The target is a DUF1653 domain-containing protein. Its binding site is formed mainly by β-strands, with adjoining loops and the C-terminal tail, and mixes nonpolar patches with acidic side chains. The binder is a nanobody.

Target sequence: MSDVPQPGTMWRHYNGKQYEVLAIANIASENPRYPVTVIYVGDNGNIWTRDASDWHRSMTLIEDRKCN

Starting nanobody: QVQLQESGGGLVQPGGSLRLSCAASGRTDGIITMSWFRQAPGKEREFVATALVSYDITFYADSVQGRFTVSRDNAKNTVYLQMNSLKPEDTAVYYCAILRRTSEGLIYRYWGQGTQVTVSS

Computed backbone of the complex, before any changes:
Amino acid sequence: MSDVPQPGTMWRHYNGKQYEVLAIANIASENPRYPVTVIYVGDNGNIWTRDASDWHRSMTLIEDRKCN
Amino acid sequence: QVQLQESGGGLVQPGGSLRLSCAASGRTDGIITMSWFRQAPGKEREFVATALVSYDITFYADSVQGRFTVSRDNAKNTVYLQMNSLKPEDTAVYYCAILRRTSEGLIYRYWGQGTQVTVSS
């Protein structure tokens, strides 16, 4: 369960809202007080964080579509 | 309904610099992020950098941190990528992308056609 989402990928929460992963903080941390953390953005432009270990509980990867 | 046009690619020696531009036109309301990705031959497209529209905040891939700078001009519909200290591994087609929320509340990513950057001696 330690799959860390990659920056630039898009995800759908089970409530229907979509998010883009911006960065991963604490990627080298072995200290549980500083867990590996996903930084992401939603539809209103606000930035959120979540423990990477909790990411896949609610998020499913979205395939990107090309628009010409 | 969104068109993205990249420019500024070319051939450069290692250690050199290039500045990429991307202009968005068409339906440009609701842009959330303006980003750069790249794809080298035989590899998957990878994230390079992003600028948030709502904040003066940027993010970079580890491989380009400290060498590349993403910025937006005062027109809000153009994003730039200043690439310094270029290395052969930066050789790729560079794509501009925007993340846009539609009036129906859906989020789509729109892609440009790409501009080639080649770093070779």

All structures and binding outcomes described here are computed, not measured. Residues are numbered sequentially along each chain, not by an antibody scheme. Each candidate is made from, and compared with, the best design so far, called the parent sequence.

Ile107Lys changes a CDR3 residue that rests against target Gln18 and Asp43. Predicted binding is reduced. The lysine forms a salt bridge with Asp43, while binder Tyr55 loses its hydrogen bond to target Asn46. The ion pair may not repay the cost of drawing a charge out of water.

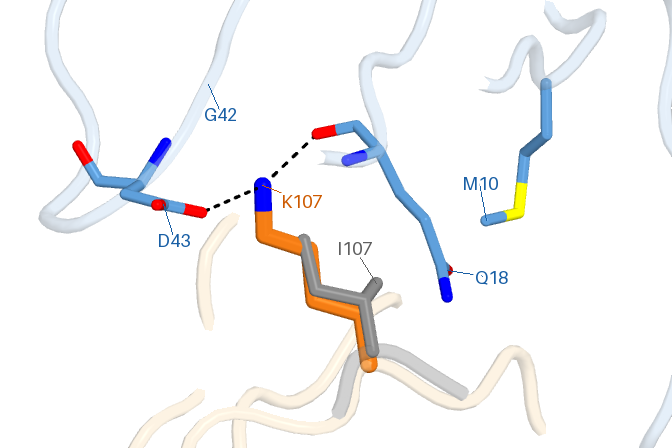
Ile107Lys beside target Gln18 and Asp43, with the old side chain gray, the new one orange and target residues blue. In every panel, a dashed line is a polar contact in that particular model; the text goes by what most predictions agree on, which may be fewer bonds.

Phe59Trp enlarges the CDR2 ring that covers target Leu22, Ala23 and Ile39. The modelled interface deteriorates sharply. No reliable binding geometry emerges, so poor fit of the larger ring is only a possible cause.

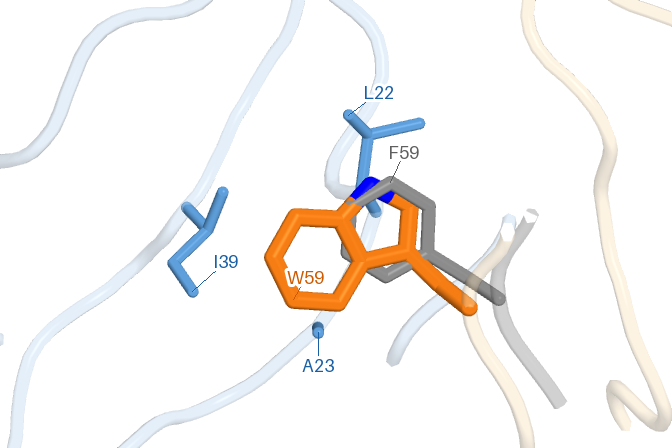
Phe59Trp with target Leu22, Ala23 and Ile39.

Arg109Tyr replaces a CDR3 arginine that pairs with target Glu20 and Asp64, touches Met10 and hydrogen-bonds to the Gly8 backbone. The candidate is predicted to bind more weakly. Tyrosine reaches only Glu20, and its hydrogen bond there probably cannot replace the salt bridges.

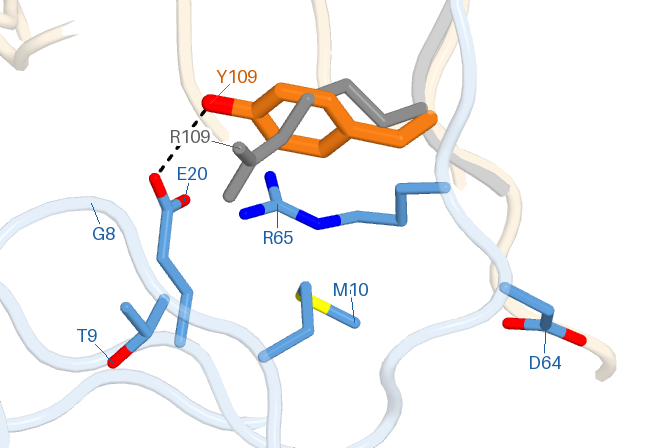
Arg109Tyr with target Gly8, Met10, Glu20 and Asp64.

Ile107Leu moves a branch in the side chain lying against target Gln18 and Asp43. Predicted binding is improved, and the change is carried forward. Leucine keeps the same partners, including the backbone hydrogen bond to Gln18, so the contacts do not explain the gain.

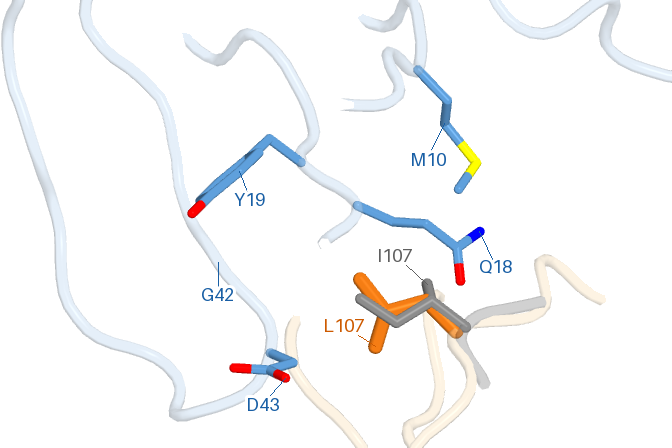
Ile107Leu with target Gln18, Tyr19 and Asp43.

Ser54Lys lengthens a CDR2 residue that only grazes target Gly45. The modelled interface improves, and this becomes the parent sequence. The lysine lies along Gly45 and hydrogen-bonds to target Asn46 and the Asn44 backbone, suggesting that its reach lets it engage this loop.

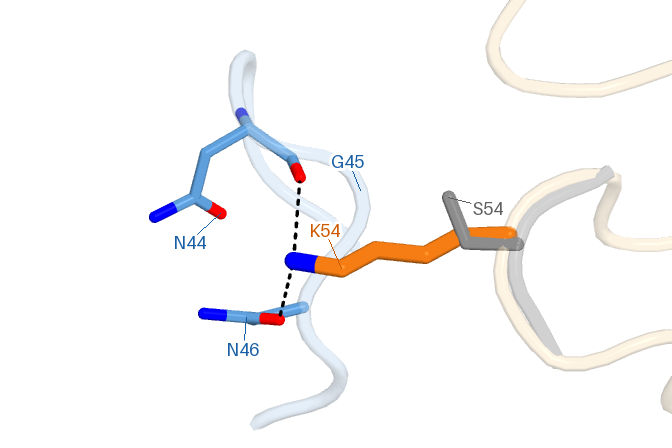
Ser54Lys with target Asn44, Gly45 and Asn46.

Thr50Val + Glu104Pro + Leu106Arg alters lightly engaged positions: Thr50 brushes target Leu22, Leu106 brushes target Gln18, and Glu104 has no stable partner. The candidate is predicted to bind more tightly, and all three changes are kept. Val50 settles against Leu22, while Pro104 and Arg106 remain peripheral. Binder Arg101 gains a salt bridge to target Asp43, and the binder's Gly105 backbone bonds to Gln18 and Asp43. Better packing, a stiffer CDR3 and less negative charge may all contribute, but their effects cannot be separated.

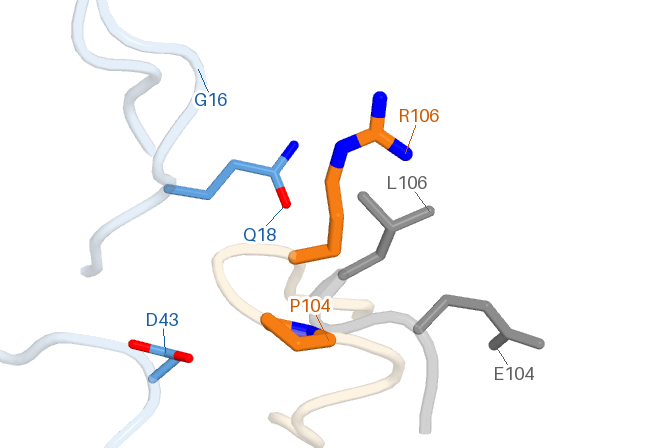
Leu106Arg and Glu104Pro with target Gly16, Gln18 and Asp43.

Tyr55Arg replaces a CDR2 hydrogen-bond partner of target Asn46. Predicted binding is essentially unchanged, and the parent sequence stays. Arginine preserves the bond. Binder Lys54 loses its hold on target Gly45 and Asn46, perhaps offset by binder Ile57 meeting target Ile47.

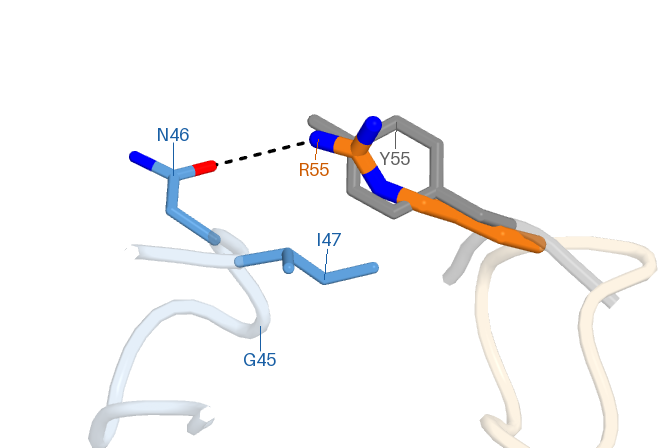
Tyr55Arg with target Gly45, Asn46 and Ile47.

In Ile32Lys + Leu107Ile + Arg109Ser, the outgoing CDR1 isoleucine touches target Val41, Asp43 and Gly45, the leucine touches Gln18, Tyr19 and Asp43, and the arginine bridges Glu20 and Asp64. The predicted effect is negative. Lys32 now meets Asp43 and Asn44 of the target, Ile107 adds target Met10, and Ser109 touches only target Arg65. The missing salt bridges are a plausible cause, though the candidate also undoes the favorable leucine.

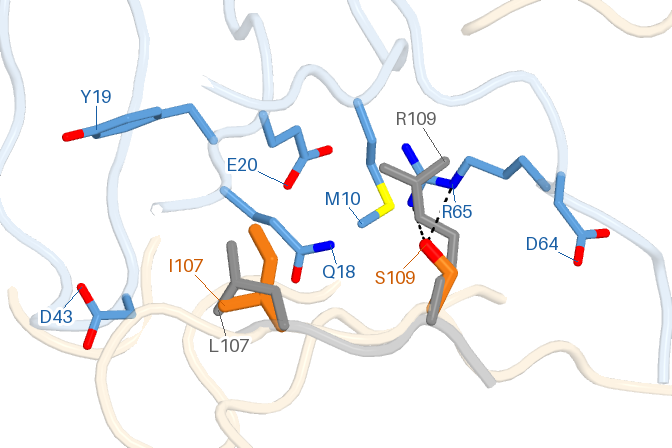
Leu107Ile and Arg109Ser with target Gln18, Glu20, Asp64 and Arg65.

Ser103Gly removes a CDR3 side chain in marginal contact with target Asp43. The change is predicted to be harmless but is not adopted. Glycine is equally peripheral, suggesting that the serine contributes little.

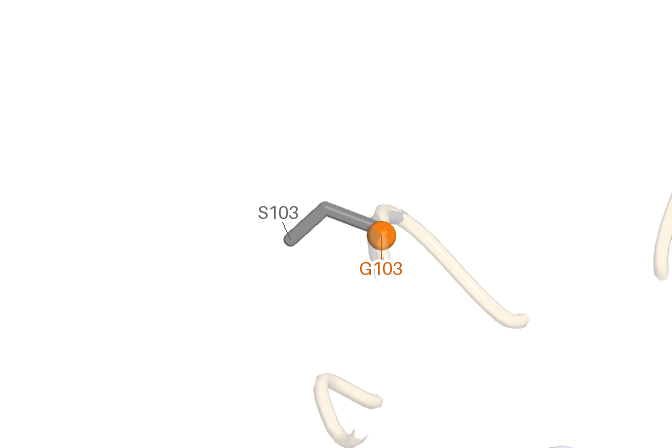
Ser103Gly, with no target residue near enough to be drawn.

Leu99Lys + Arg101Ile + Arg109His changes the CDR3 leucine on target Met10 and Glu20, and the arginines that pair with target Asp43, Glu20 and Asp64. Predicted binding is greatly reduced. Lys99 gains a salt bridge to Glu20, but Ile101 and His109 make only packing contacts. The new charge apparently cannot make up for those removed.

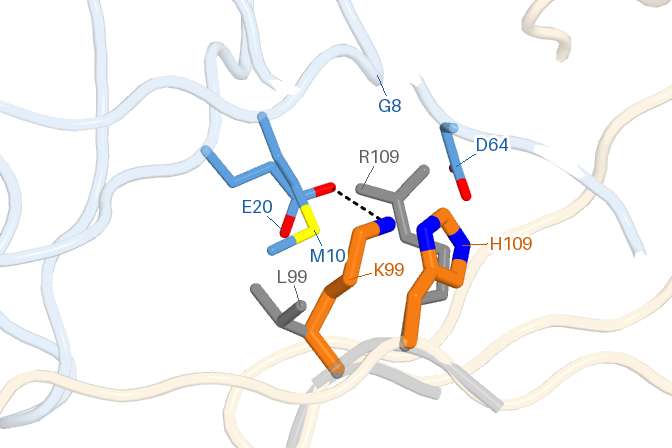
Arg109His and Leu99Lys with target Met10, Glu20 and Asp64.

Ser35Trp enlarges a CDR1 residue that scarcely reaches target Glu20. It is predicted to be harmful. Tryptophan contacts target Pro7, Gly8 and Leu22 and hydrogen-bonds to Glu20, but binder Ile32, Phe47 and Val50 each lose a contact. The ring probably crowds neighbors that already fit.

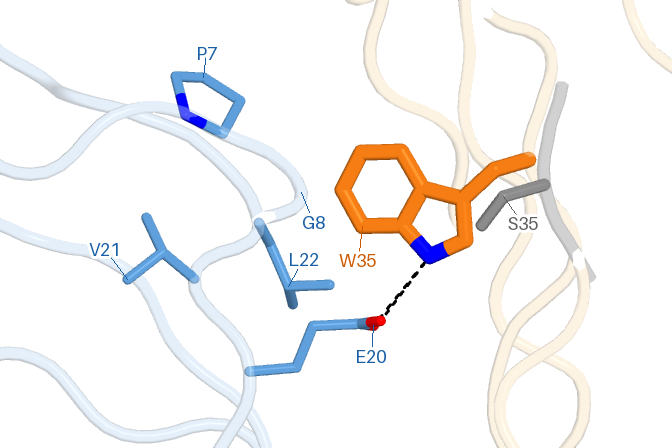
Ser35Trp with target Pro7, Gly8, Glu20 and Leu22.

Arg101Lys exchanges the basic residue paired with target Asp43. The predicted effect is neutral, and arginine stays. Lysine retains both packing and salt bridge, so either positive side chain seems adequate.

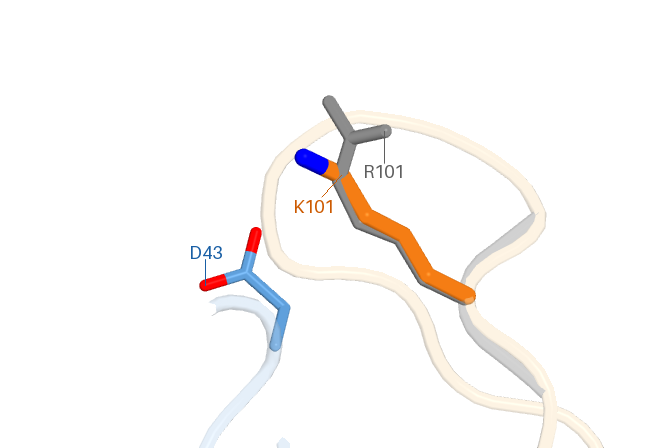
Arg101Lys with target Asp43.

In Val50Tyr + Leu99Ile + Arg106Lys, the original valine touches target Leu22, the leucine touches Met10 and Glu20, and the arginine skims Gly16 and Gln18. The modelled interface deteriorates. Tyr50 adds hydrogen bonds to target Glu20 and the Gly8 and Val21 backbones, Ile99 keeps the same partners, and Lys106 bonds to the target's Gly16 backbone. Binder Phe47 again loses Gly8, which hints at crowding, although no single change can be blamed.

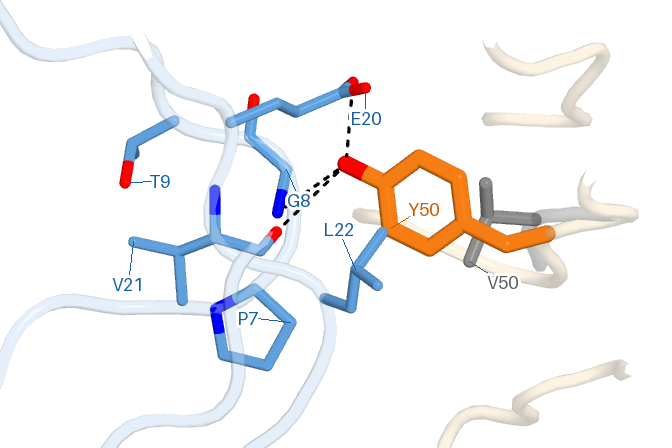
Val50Tyr with target Gly8, Glu20, Val21 and Leu22.

Phe59Tyr adds a hydroxyl to the ring on target Leu22, Ala23 and Ile39. Predicted binding stays about level, and phenylalanine is retained. Tyrosine covers the same patch, which appears to accept a six-membered ring more readily than tryptophan's fused rings.

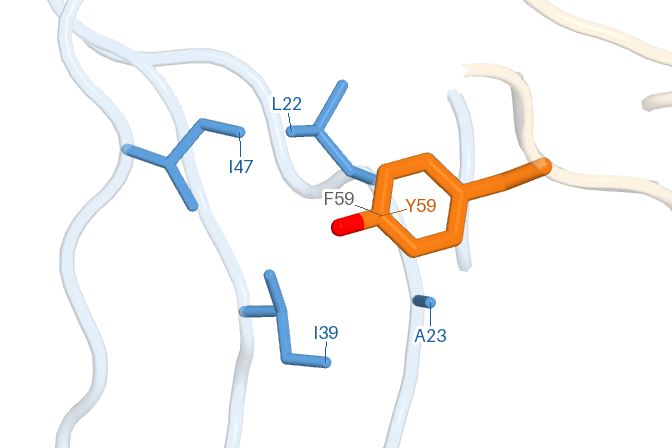
Phe59Tyr with target Leu22, Ala23 and Ile39.

Leu52Lys + Arg101Met + Gly105Phe alters the CDR2 leucine on target Leu22 and Ile47, the arginine paired with Asp43, and the glycine bonded to Gln18 and Asp43. The candidate is predicted to bind far more weakly. Lys52 leaves Leu22 for target Val41 and Gly45, and Met101 cannot form the salt bridge. Phe105 keeps the backbone bonds and touches target Lys17. Lost nonpolar packing and charge pairing may act together.

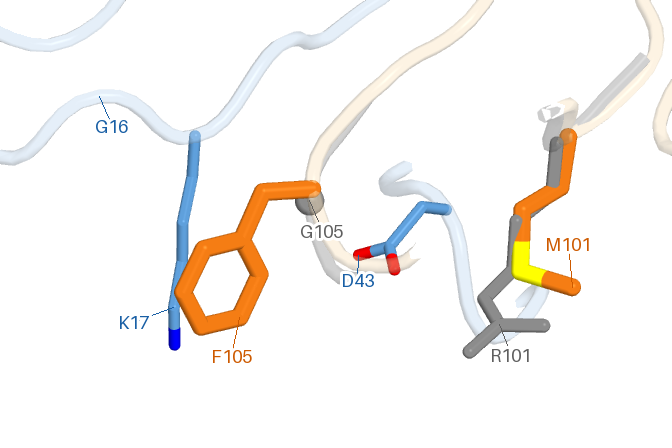
Gly105Phe and Arg101Met with target Gly16, Lys17 and Asp43.

Leu52Tyr + Phe59Pro + Arg101Ser replaces residues covering the patch around target Leu22, along with the arginine at target Asp43. The predicted effect is strongly negative. Tyr52 shifts toward target Val41 and Gly45, Pro59 retains only target Ala23, and Ser101 trades the salt bridge for a hydrogen bond to the Asp43 backbone. Uncovering the nonpolar patch probably accounts for part of the decline.

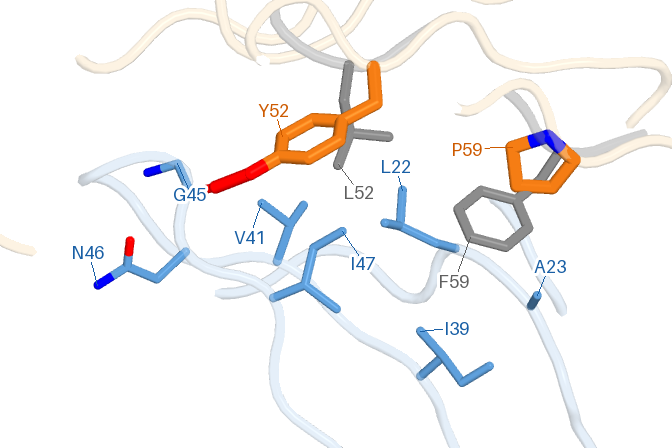
Leu52Tyr and Phe59Pro with target Leu22, Ala23, Ile39 and Ile47.

The best design overall carries Thr50Val + Ser54Lys + Glu104Pro + Leu106Arg + Ile107Leu. It is predicted to bind much more tightly than the starting nanobody, and its interface is modelled with confidence.

Final nanobody: QVQLQESGGGLVQPGGSLRLSCAASGRTDGIITMSWFRQAPGKEREFVAVALVKYDITFYADSVQGRFTVSRDNAKNTVYLQMNSLKPEDTAVYYCAILRRTSPGRLYRYWGQGTQVTVSS

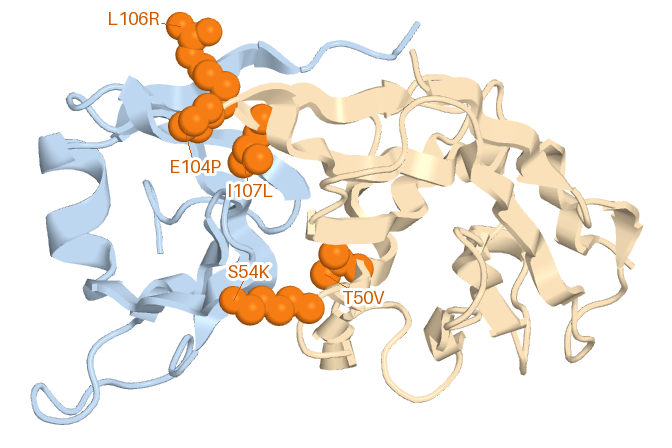
The final complex, with the target pale blue, the binder pale orange and side chains that differ from the start as orange spheres.

The predictions favor a binder that covers the target's nonpolar patch of Leu22, Ala23, Ile39 and Ile47 with Val50, Leu52 and either phenylalanine or tyrosine at 59. They also favor well-placed positive side chains: Arg109 for target Glu20 and Asp64, arginine or lysine at 101 for target Asp43, and Lys54 for hydrogen bonds to the target's Asn44 to Asn46 segment. Leucine is the preferred residue of those tried at binder position 107, in a CDR3 whose backbone bonds to target Gln18. Support for Val50, Leu52, Pro104 and Arg106 comes only from combined changes. Framework residues, including Phe37, Phe47 and Trp111, complete the interface but are untested.

The predictions disfavor tryptophan at binder position 35 or 59, lysine at 107, loss of Arg109, and combinations that remove the charge at 101 or put tyrosine at 50. An added salt bridge or hydrogen bond does not by itself improve predicted binding, particularly when established contacts are lost alongside it.